An antibody Fv against an RNase A-like domain

A tryptophan, with its broad aromatic ring, sits in a loop near the end of the target chain, at a site that also includes threonine-rich strands and several lysines. The target is an RNase A-like domain-containing protein from Geobacillus stearothermophilus, possibly just one domain of it. Nothing here has been assayed: the structures and all effects on binding are a model's predictions.

Target: MAKHVAQTDNDLIKRANGKEKSDATSYTNKNTAISVIDKTIKQNAEDIANWLLNTDIDTKTLLYTSKESIGKGVYRGEKNVHRDIRQAVTVLKRDPSAKEGFIILTSFPVLKWRGK

Starting Fv: VH: QVQLVQSGAEVKKPGASVKVSCKASGYTFNDYAISWVRQAPGQGIEWMGWIEPVIDETNYAQKVQGRVTMTTDRSTSTAYMDLRSLRSDDTAVYYCARGYGVIDDDGYTFYGMDVWGQGTTVTVSS VL: DVVMTQSPLSLPVTLGQPASISCRSSQSLLYKDGINLLNWFQQRPGQSPRRLIYKASNRSSGVPDRFSGSGSGTDFTLKISRVEAEDVGFYYCMQTLEKNPTFGGGTKVEIK

Predicted structure:
Amino acid sequence: MAKHVAQTDNDLIKRANGKEKSDATSYTNKNTAISVIDKTIKQNAEDIANWLLNTDIDTKTLLYTSKESIGKGVYRGEKNVHRDIRQAVTVLKRDPSAKEGFIILTSFPVLKWRGK
Amino acid sequence: QVQLVQSGAEVKKPGASVKVSCKASGYTFNDYAISWVRQAPGQGIEWMGWIEPVIDETNYAQKVQGRVTMTTDRSTSTAYMDLRSLRSDDTAVYYCARGYGVIDDDGYTFYGMDVWGQGTTVTVSS
Amino acid sequence: DVVMTQSPLSLPVTLGQPASISCRSSQSLLYKDGINLLNWFQQRPGQSPRRLIYKASNRSSGVPDRFSGSGSGTDFTLKISRVEAEDVGFYYCMQTLEKNPTFGGGTKVEIK
Repeated sequence: MAKHVAQTDNDLIKRANGKEKSDATSYTNKNTAISVIDKTIKQNAEDIANWLLNTDIDTKTLLYTSKESIGKGVYRGEKNVHRDIRQAVTVLKRDPSAKEGFIILTSFPVLKWRGK
Repeated sequence: QVQLVQSGAEVKKPGASVKVSCKASGYTFNDYAISWVRQAPGQGIEWMGWIEPVIDETNYAQKVQGRVTMTTDRSTSTAYMDLRSLRSDDTAVYYCARGYGVIDDDGYTFYGMDVWGQGTTVTVSS
Repeated sequence: DVVMTQSPLSLPVTLGQPASISCRSSQSLLYKDGINLLNWFQQRPGQSPRRLIYKASNRSSGVPDRFSGSGSGTDFTLKISRVEAEDVGFYYCMQTLEKNPTFGGGTKVEIK
């Protein structure tokens, strides 16, 4: 989570061009990340319940689209910073010891999202 | 009942392209990747690549890098594998399989495949 | 790439007898938390493959308990405690530790 919150342009450019060669994104700040995660969970409550009750899959990936910008990012191998990202992914991990039966594994803005 | 149903057999000439479809049902399409493999006549199984449909991440085997494109259509729960510049040694049965793994801070990590499609025979002959 | 070597290549067995298939990798498949990223698949004649074993030793749902997987690091084994007629076919191991998954060459199991 820390590498996806309040990161500088240079941080993102370094990550996008580093050895992992992956897109690098960041939420604007911690409050934005918390708000997006909360809305994502609420919006997907039925899918989460089904995942917990009717599957044995360890993780669940949830999508969220904001009406406003939630962060910025750099495509792998590029140096352009895209400053108006409105899509995010939140990944839950099954955890029987947690009150809701899961924990948040990661969450980040997504440069490419092909939802329909 | 988890099911992957592939498009029908294809006969192609060298230099042509083929696009195989793989329609998924019985599970939430976004929860899994789709992996593609092939099996030449009398040979073992060769991995070709996977696509993770949520972040649209792909990973292709080096042997087919540059000739293959894998895509998905989440609205129809269908994956596609497009193989171009076909050669006679591309003659094989092509399978899609449901891939499982995890998306974490560093991207998608592929762990394996569980459910396979019925296969699509592609014959490349002059 | 990780090379996966299976033995034997051909395994004729008598109905009701045990069968054992070996898979060796060119490097350790041990991942974090003691997990080995090795899978076993069965391909019956004229059919697509199905997964038997994942993470080296976990039996997939619906797979009979006569199938078991064992091993760690570089050496792995698939055992069939009592071979039945429907077990005829090819068996493949596969690693996913590296970003380029690779399969073993396969083992043909047939009834003698």

Binder residues carry H: for the heavy chain or L: for the light, and target residues have no prefix. Numbering is sequential along each chain, not by an antibody scheme.

At the outset, H:D31 in CDR-H1 forms a salt bridge with K60, and H:V54 in CDR-H2 rests on T61. From CDR-H3, H:I103 packs against V91 and F108, while H:D105 hydrogen-bonds to T106 and the backbone of M1. Each step edits the running best, initially this design.

Step 1, H:D31V with H:I103M, scores below the starting design. Valine cannot keep the salt bridge to K60, and methionine puts a flexible chain where a branched one lay against V91 and F108. No reliable pose emerges, and either edit could be responsible.

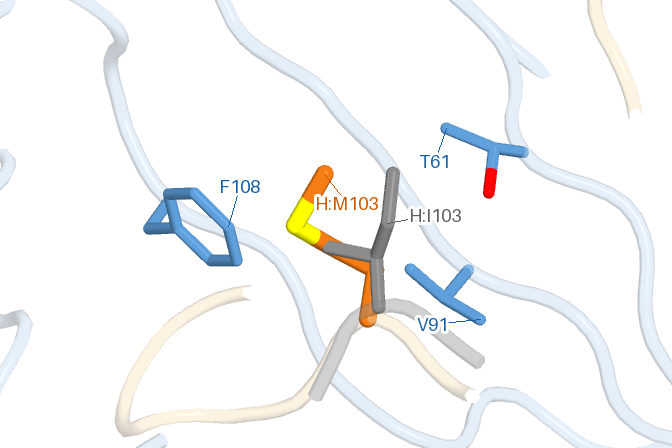
H:I103M near T61, V91 and F108, with the old side chain gray, the new one orange and target residues blue. Here and below, any dashes link polar atoms that lie close in one sampled model; the discussion ignores those that don't recur across predictions.

Step 2 pairs H:G101A with H:D105R in CDR-H3 and scores below the start. The glycine only grazed T59, whereas the aspartate bonded to M1, H4 and T106. Arginine reverses the charge near K3, a plausible cost, but the pose is too uncertain to tell.

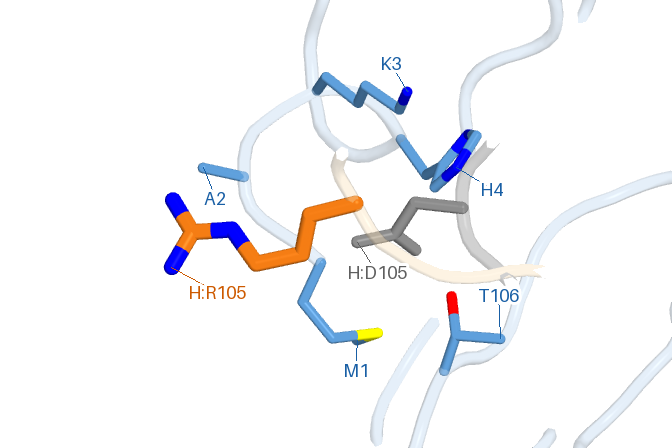
H:D105R near M1, K3, H4 and T106.

Step 3, H:Y100R in CDR-H3, scores above the start. The tyrosine had no lasting contact with the target. In a shifted pose, arginine lies against I57 and hydrogen-bonds to both the side chain and backbone of T59. Its long stem and polar tip appear to suit this mixed surface, and the design becomes the running best.

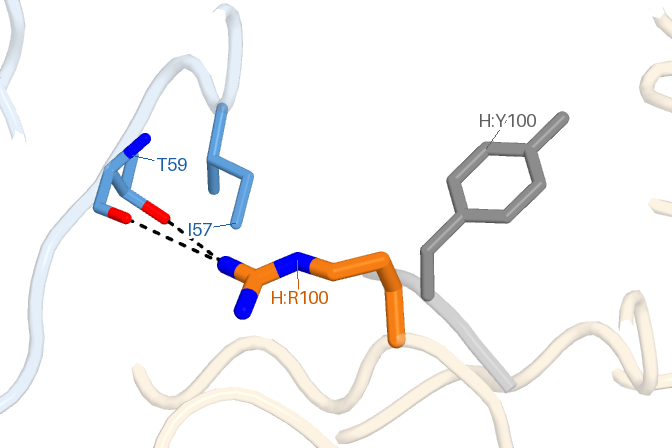
H:Y100R with I57 and T59.

Step 4 combines H:E57Y, H:T58P and H:F110L, and scores above the running best. In CDR-H2, the glutamate only brushed K112 and the threonine made no regular contact. Now both new rings lie against the tryptophan, W113, and the tyrosine hydrogen-bonds to D23. Position H:110 stays off the target. The pose shifts and H:D106 loses its salt bridge to K3. Covering W113 may explain the gain, though no edit is isolated, and all three are kept.

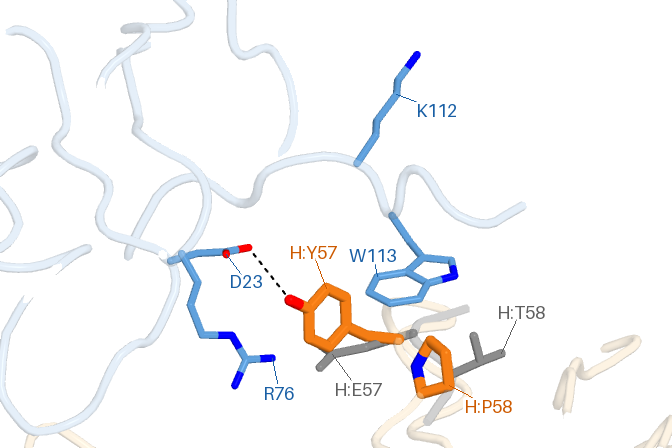
H:E57Y and H:T58P with D23, K112 and W113.

Step 5, H:Y111L in CDR-H3, scores about level with the running best. Neither side chain engages the target, so the ring seems dispensable, but the edit is not adopted.

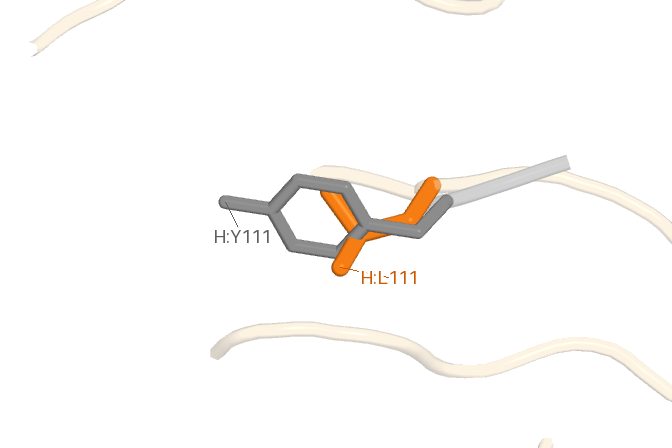
H:Y111L, with no target residue close enough to draw.

In step 6, H:D31E and H:D105Y together score below the running best. Glutamate preserves the K60 salt bridge and the contact with I57. Tyrosine leans on K3 but gives up the aspartate's hydrogen bonds to M1, K3 and T106. That looks the likelier cost, even though H:D106 regains its salt bridge and L:K99 bonds to S22.

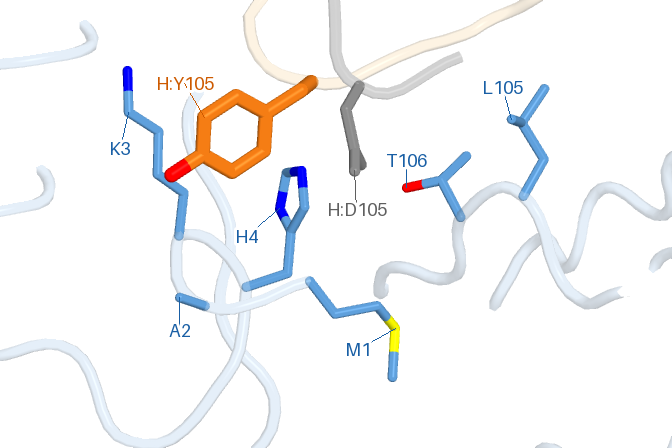
H:D105Y near M1, K3 and T106.

Step 7 brings H:P58I and H:V102H, scoring below the running best. Isoleucine leaves W113, where proline had packed, and histidine merely skims T59, where valine had. H:Y57 also loses D23 and W113, and H:R100 its bond to the T59 backbone. Both patches loosen, so the blame cannot be divided.

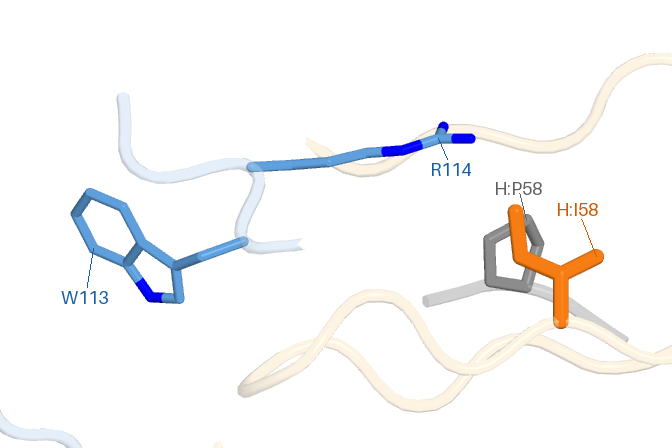
H:P58I with W113 and R114.

Step 8, H:Y32I with H:P58I, scores below the running best. In CDR-H1, isoleucine keeps the tyrosine's contact with I57, but H:I58 scarcely reaches W113. The pose moves, and H:R100 trades its T59 hydrogen bonds for a salt bridge and backbone bond to D56, apparently without making up the losses.

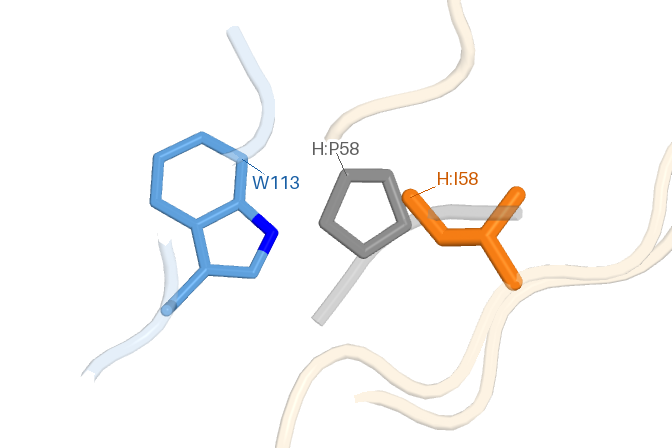
H:P58I beside W113.

With H:P58Q alone, step 9 scores below the running best. Glutamine makes only glancing contact with W113, and H:Y57 loses its bond to D23. Proline probably contributes both a compact ring to lay against the tryptophan and a restrained backbone that shapes CDR-H2.

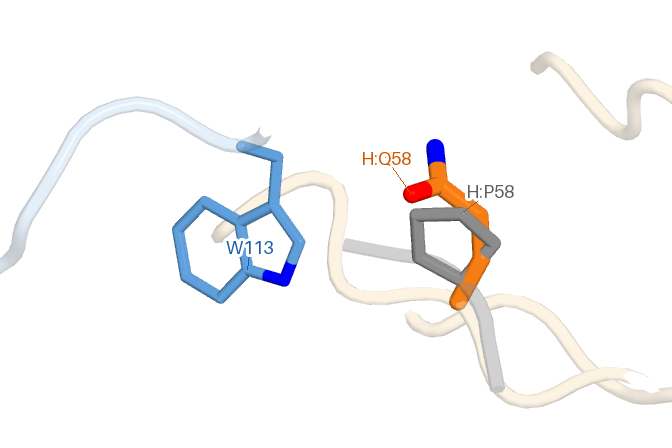
H:P58Q beside W113.

Step 10 joins H:G101L in CDR-H3 to L:N36H in CDR-L1 and scores above the running best. Neither position holds a steady target contact before or after. Elsewhere, H:I55 comes to rest on V110 and H:Y57 lets go of D23. The contacts offer no clear explanation, although an effect on loop shape is possible. Both edits carry forward.

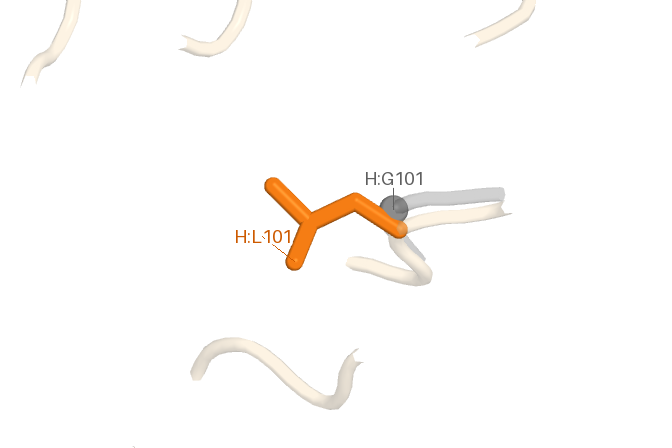
H:G101L, with no target residue in drawing range.

Step 11, made of H:D31V, H:P58L and H:I103V, scores far below the running best. The replaced residues held K60, W113, and the V91 and F108 patch, respectively, and no dependable pose remains. Disturbing these separate anchors at once may be more than the interface tolerates.

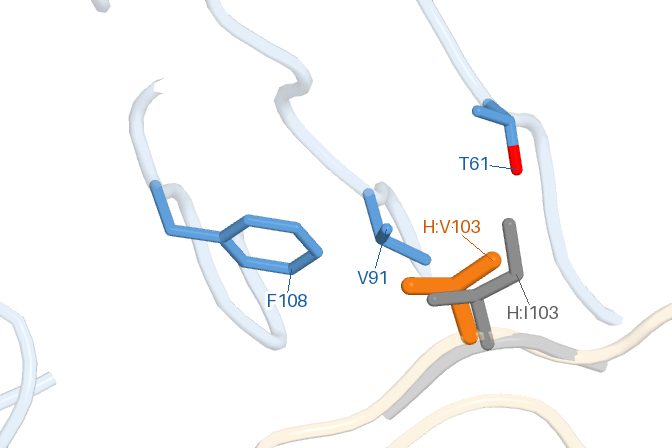
H:I103V near T61, V91 and F108.

Step 12, L:P101D in CDR-L3, scores below the running best. Neither residue is in regular touch with the target, so contacts do not account for the drop. The proline may support the loop's conformation.

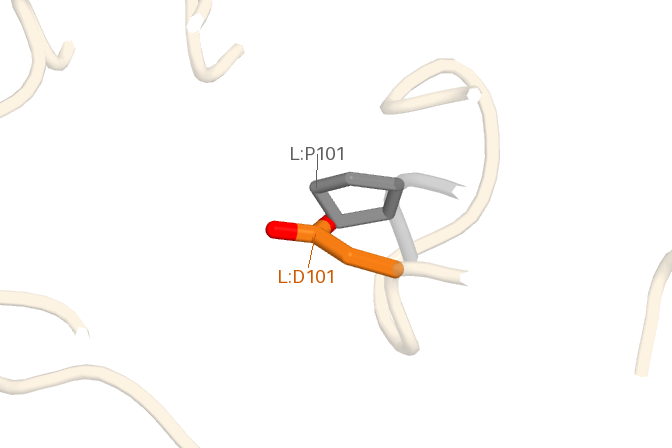
L:P101D, with no target residue near enough to show.

In step 13, H:D31T scores below the running best. Threonine still lies against I57 but has no charge to pair with K60, and H:I55 slips off V110. This lone edit suggests that the aspartate's value lies in its salt bridge.

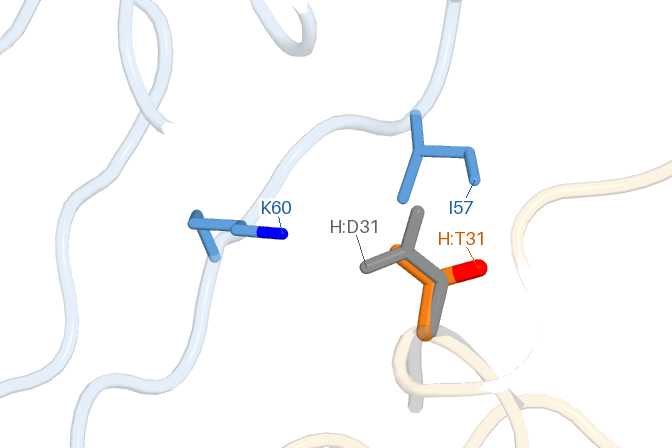
H:D31T with I57 and K60.

Step 14, H:V54L, scores below the running best. Leucine keeps the valine's contacts with T61 and L63 and adds L62, but neighbouring H:I55 loses V89 and V110. The longer side chain seems to gain its extra reach at the neighbour's expense.

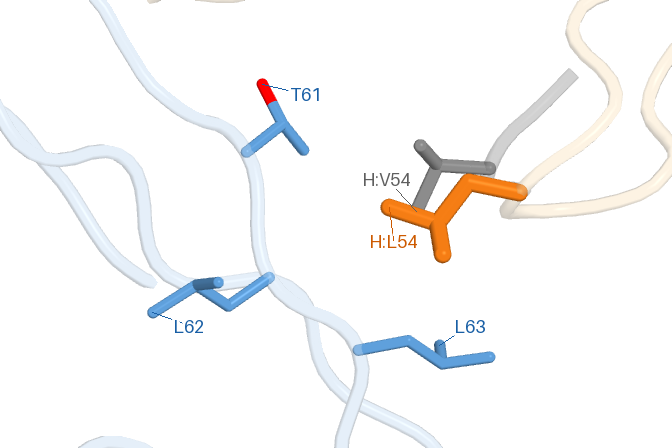
H:V54L with T61, L62 and L63.

Step 15 pairs H:T28N in CDR-H1 with L:L97K in CDR-L3 and scores above the running best. The threonine brushed N50 and K60, the asparagine brushes only K60, and L:97 stays clear of the target. These contacts leave the gain unexplained, and both edits are kept.

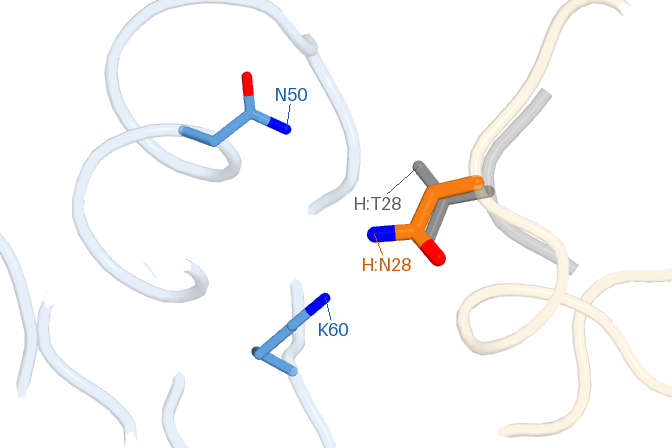
H:T28N near N50 and K60.

Step 16, H:P58T with H:D105E, scores far below the running best. Glutamate retains hydrogen bonds to M1 and T106 and swaps the backbone bond to K3 for a salt bridge, while H:D104 loses L105. Threonine hardly meets W113. Losing the proline fits the earlier pattern, but the longer acid may also strain CDR-H3.

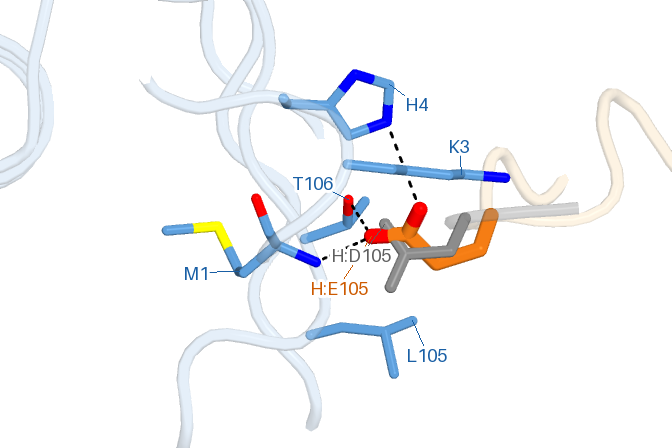
H:D105E with M1, K3, L105 and T106.

Step 17, H:N28Y with L:K99Y, scores below the running best. H:Y28 only grazes D47 and K60. In CDR-L3, L:Y99 keeps the lysine's hydrogen bond to the K21 backbone, adds packing there and removes a positive charge near R76, while H:Y57 regains D23. These changes look favorable and do not explain the result.

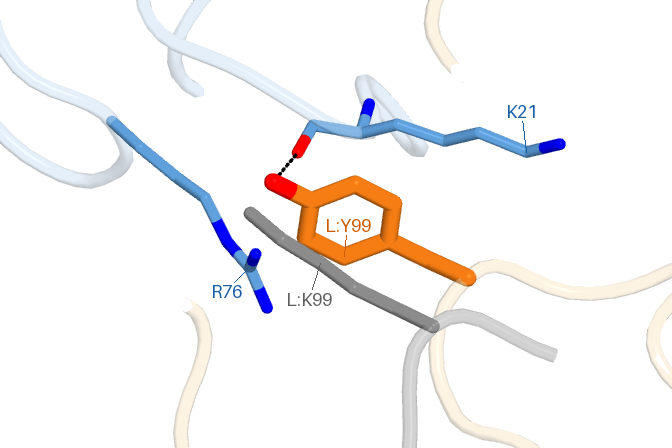
L:K99Y with K21 and R76.

The best design is therefore that of step 15, carrying H:T28N, H:E57Y, H:T58P, H:Y100R, H:G101L, H:F110L, L:N36H and L:L97K. It scores far above the start, and its predicted interface is moderately confident.

Final Fv: VH: QVQLVQSGAEVKKPGASVKVSCKASGYNFNDYAISWVRQAPGQGIEWMGWIEPVIDYPNYAQKVQGRVTMTTDRSTSTAYMDLRSLRSDDTAVYYCARGRLVIDDDGYTLYGMDVWGQGTTVTVSS VL: DVVMTQSPLSLPVTLGQPASISCRSSQSLLYKDGIHLLNWFQQRPGQSPRRLIYKASNRSSGVPDRFSGSGSGTDFTLKISRVEAEDVGFYYCMQTKEKNPTFGGGTKVEIK

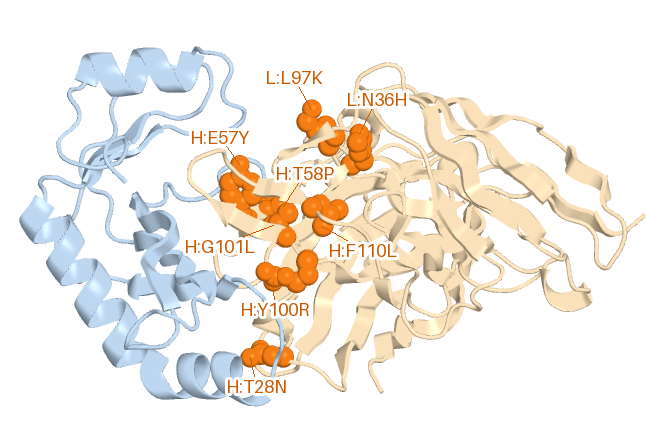
The final complex, with the target pale blue, the binder pale orange and side chains that differ from the start as orange spheres.

Against this target, the predictions favor an interface carried mostly by the heavy chain. The clearest preferences, each tested by a lone edit, are arginine at H:100 for I57 and T59, proline at H:58 against W113, an acid at H:31 for K60, and compact valine at H:54 on T61. The final model also places H:Y60 on W113, H:I55 on V89 and H:I103 on V91 and F108, with the short acid H:D105 bonding to T106 and the target's N-terminal backbone. Isoleucine at H:103 and aspartate at H:105 look worth keeping, though they were only replaced alongside other edits.

The predictions argue against replacing the prolines at H:58 and L:101, neutralizing H:31 or lengthening H:54, and more tentatively against larger residues at H:105. An added contact or salt bridge is no assurance of better predicted binding, especially when an established contact is lost in exchange.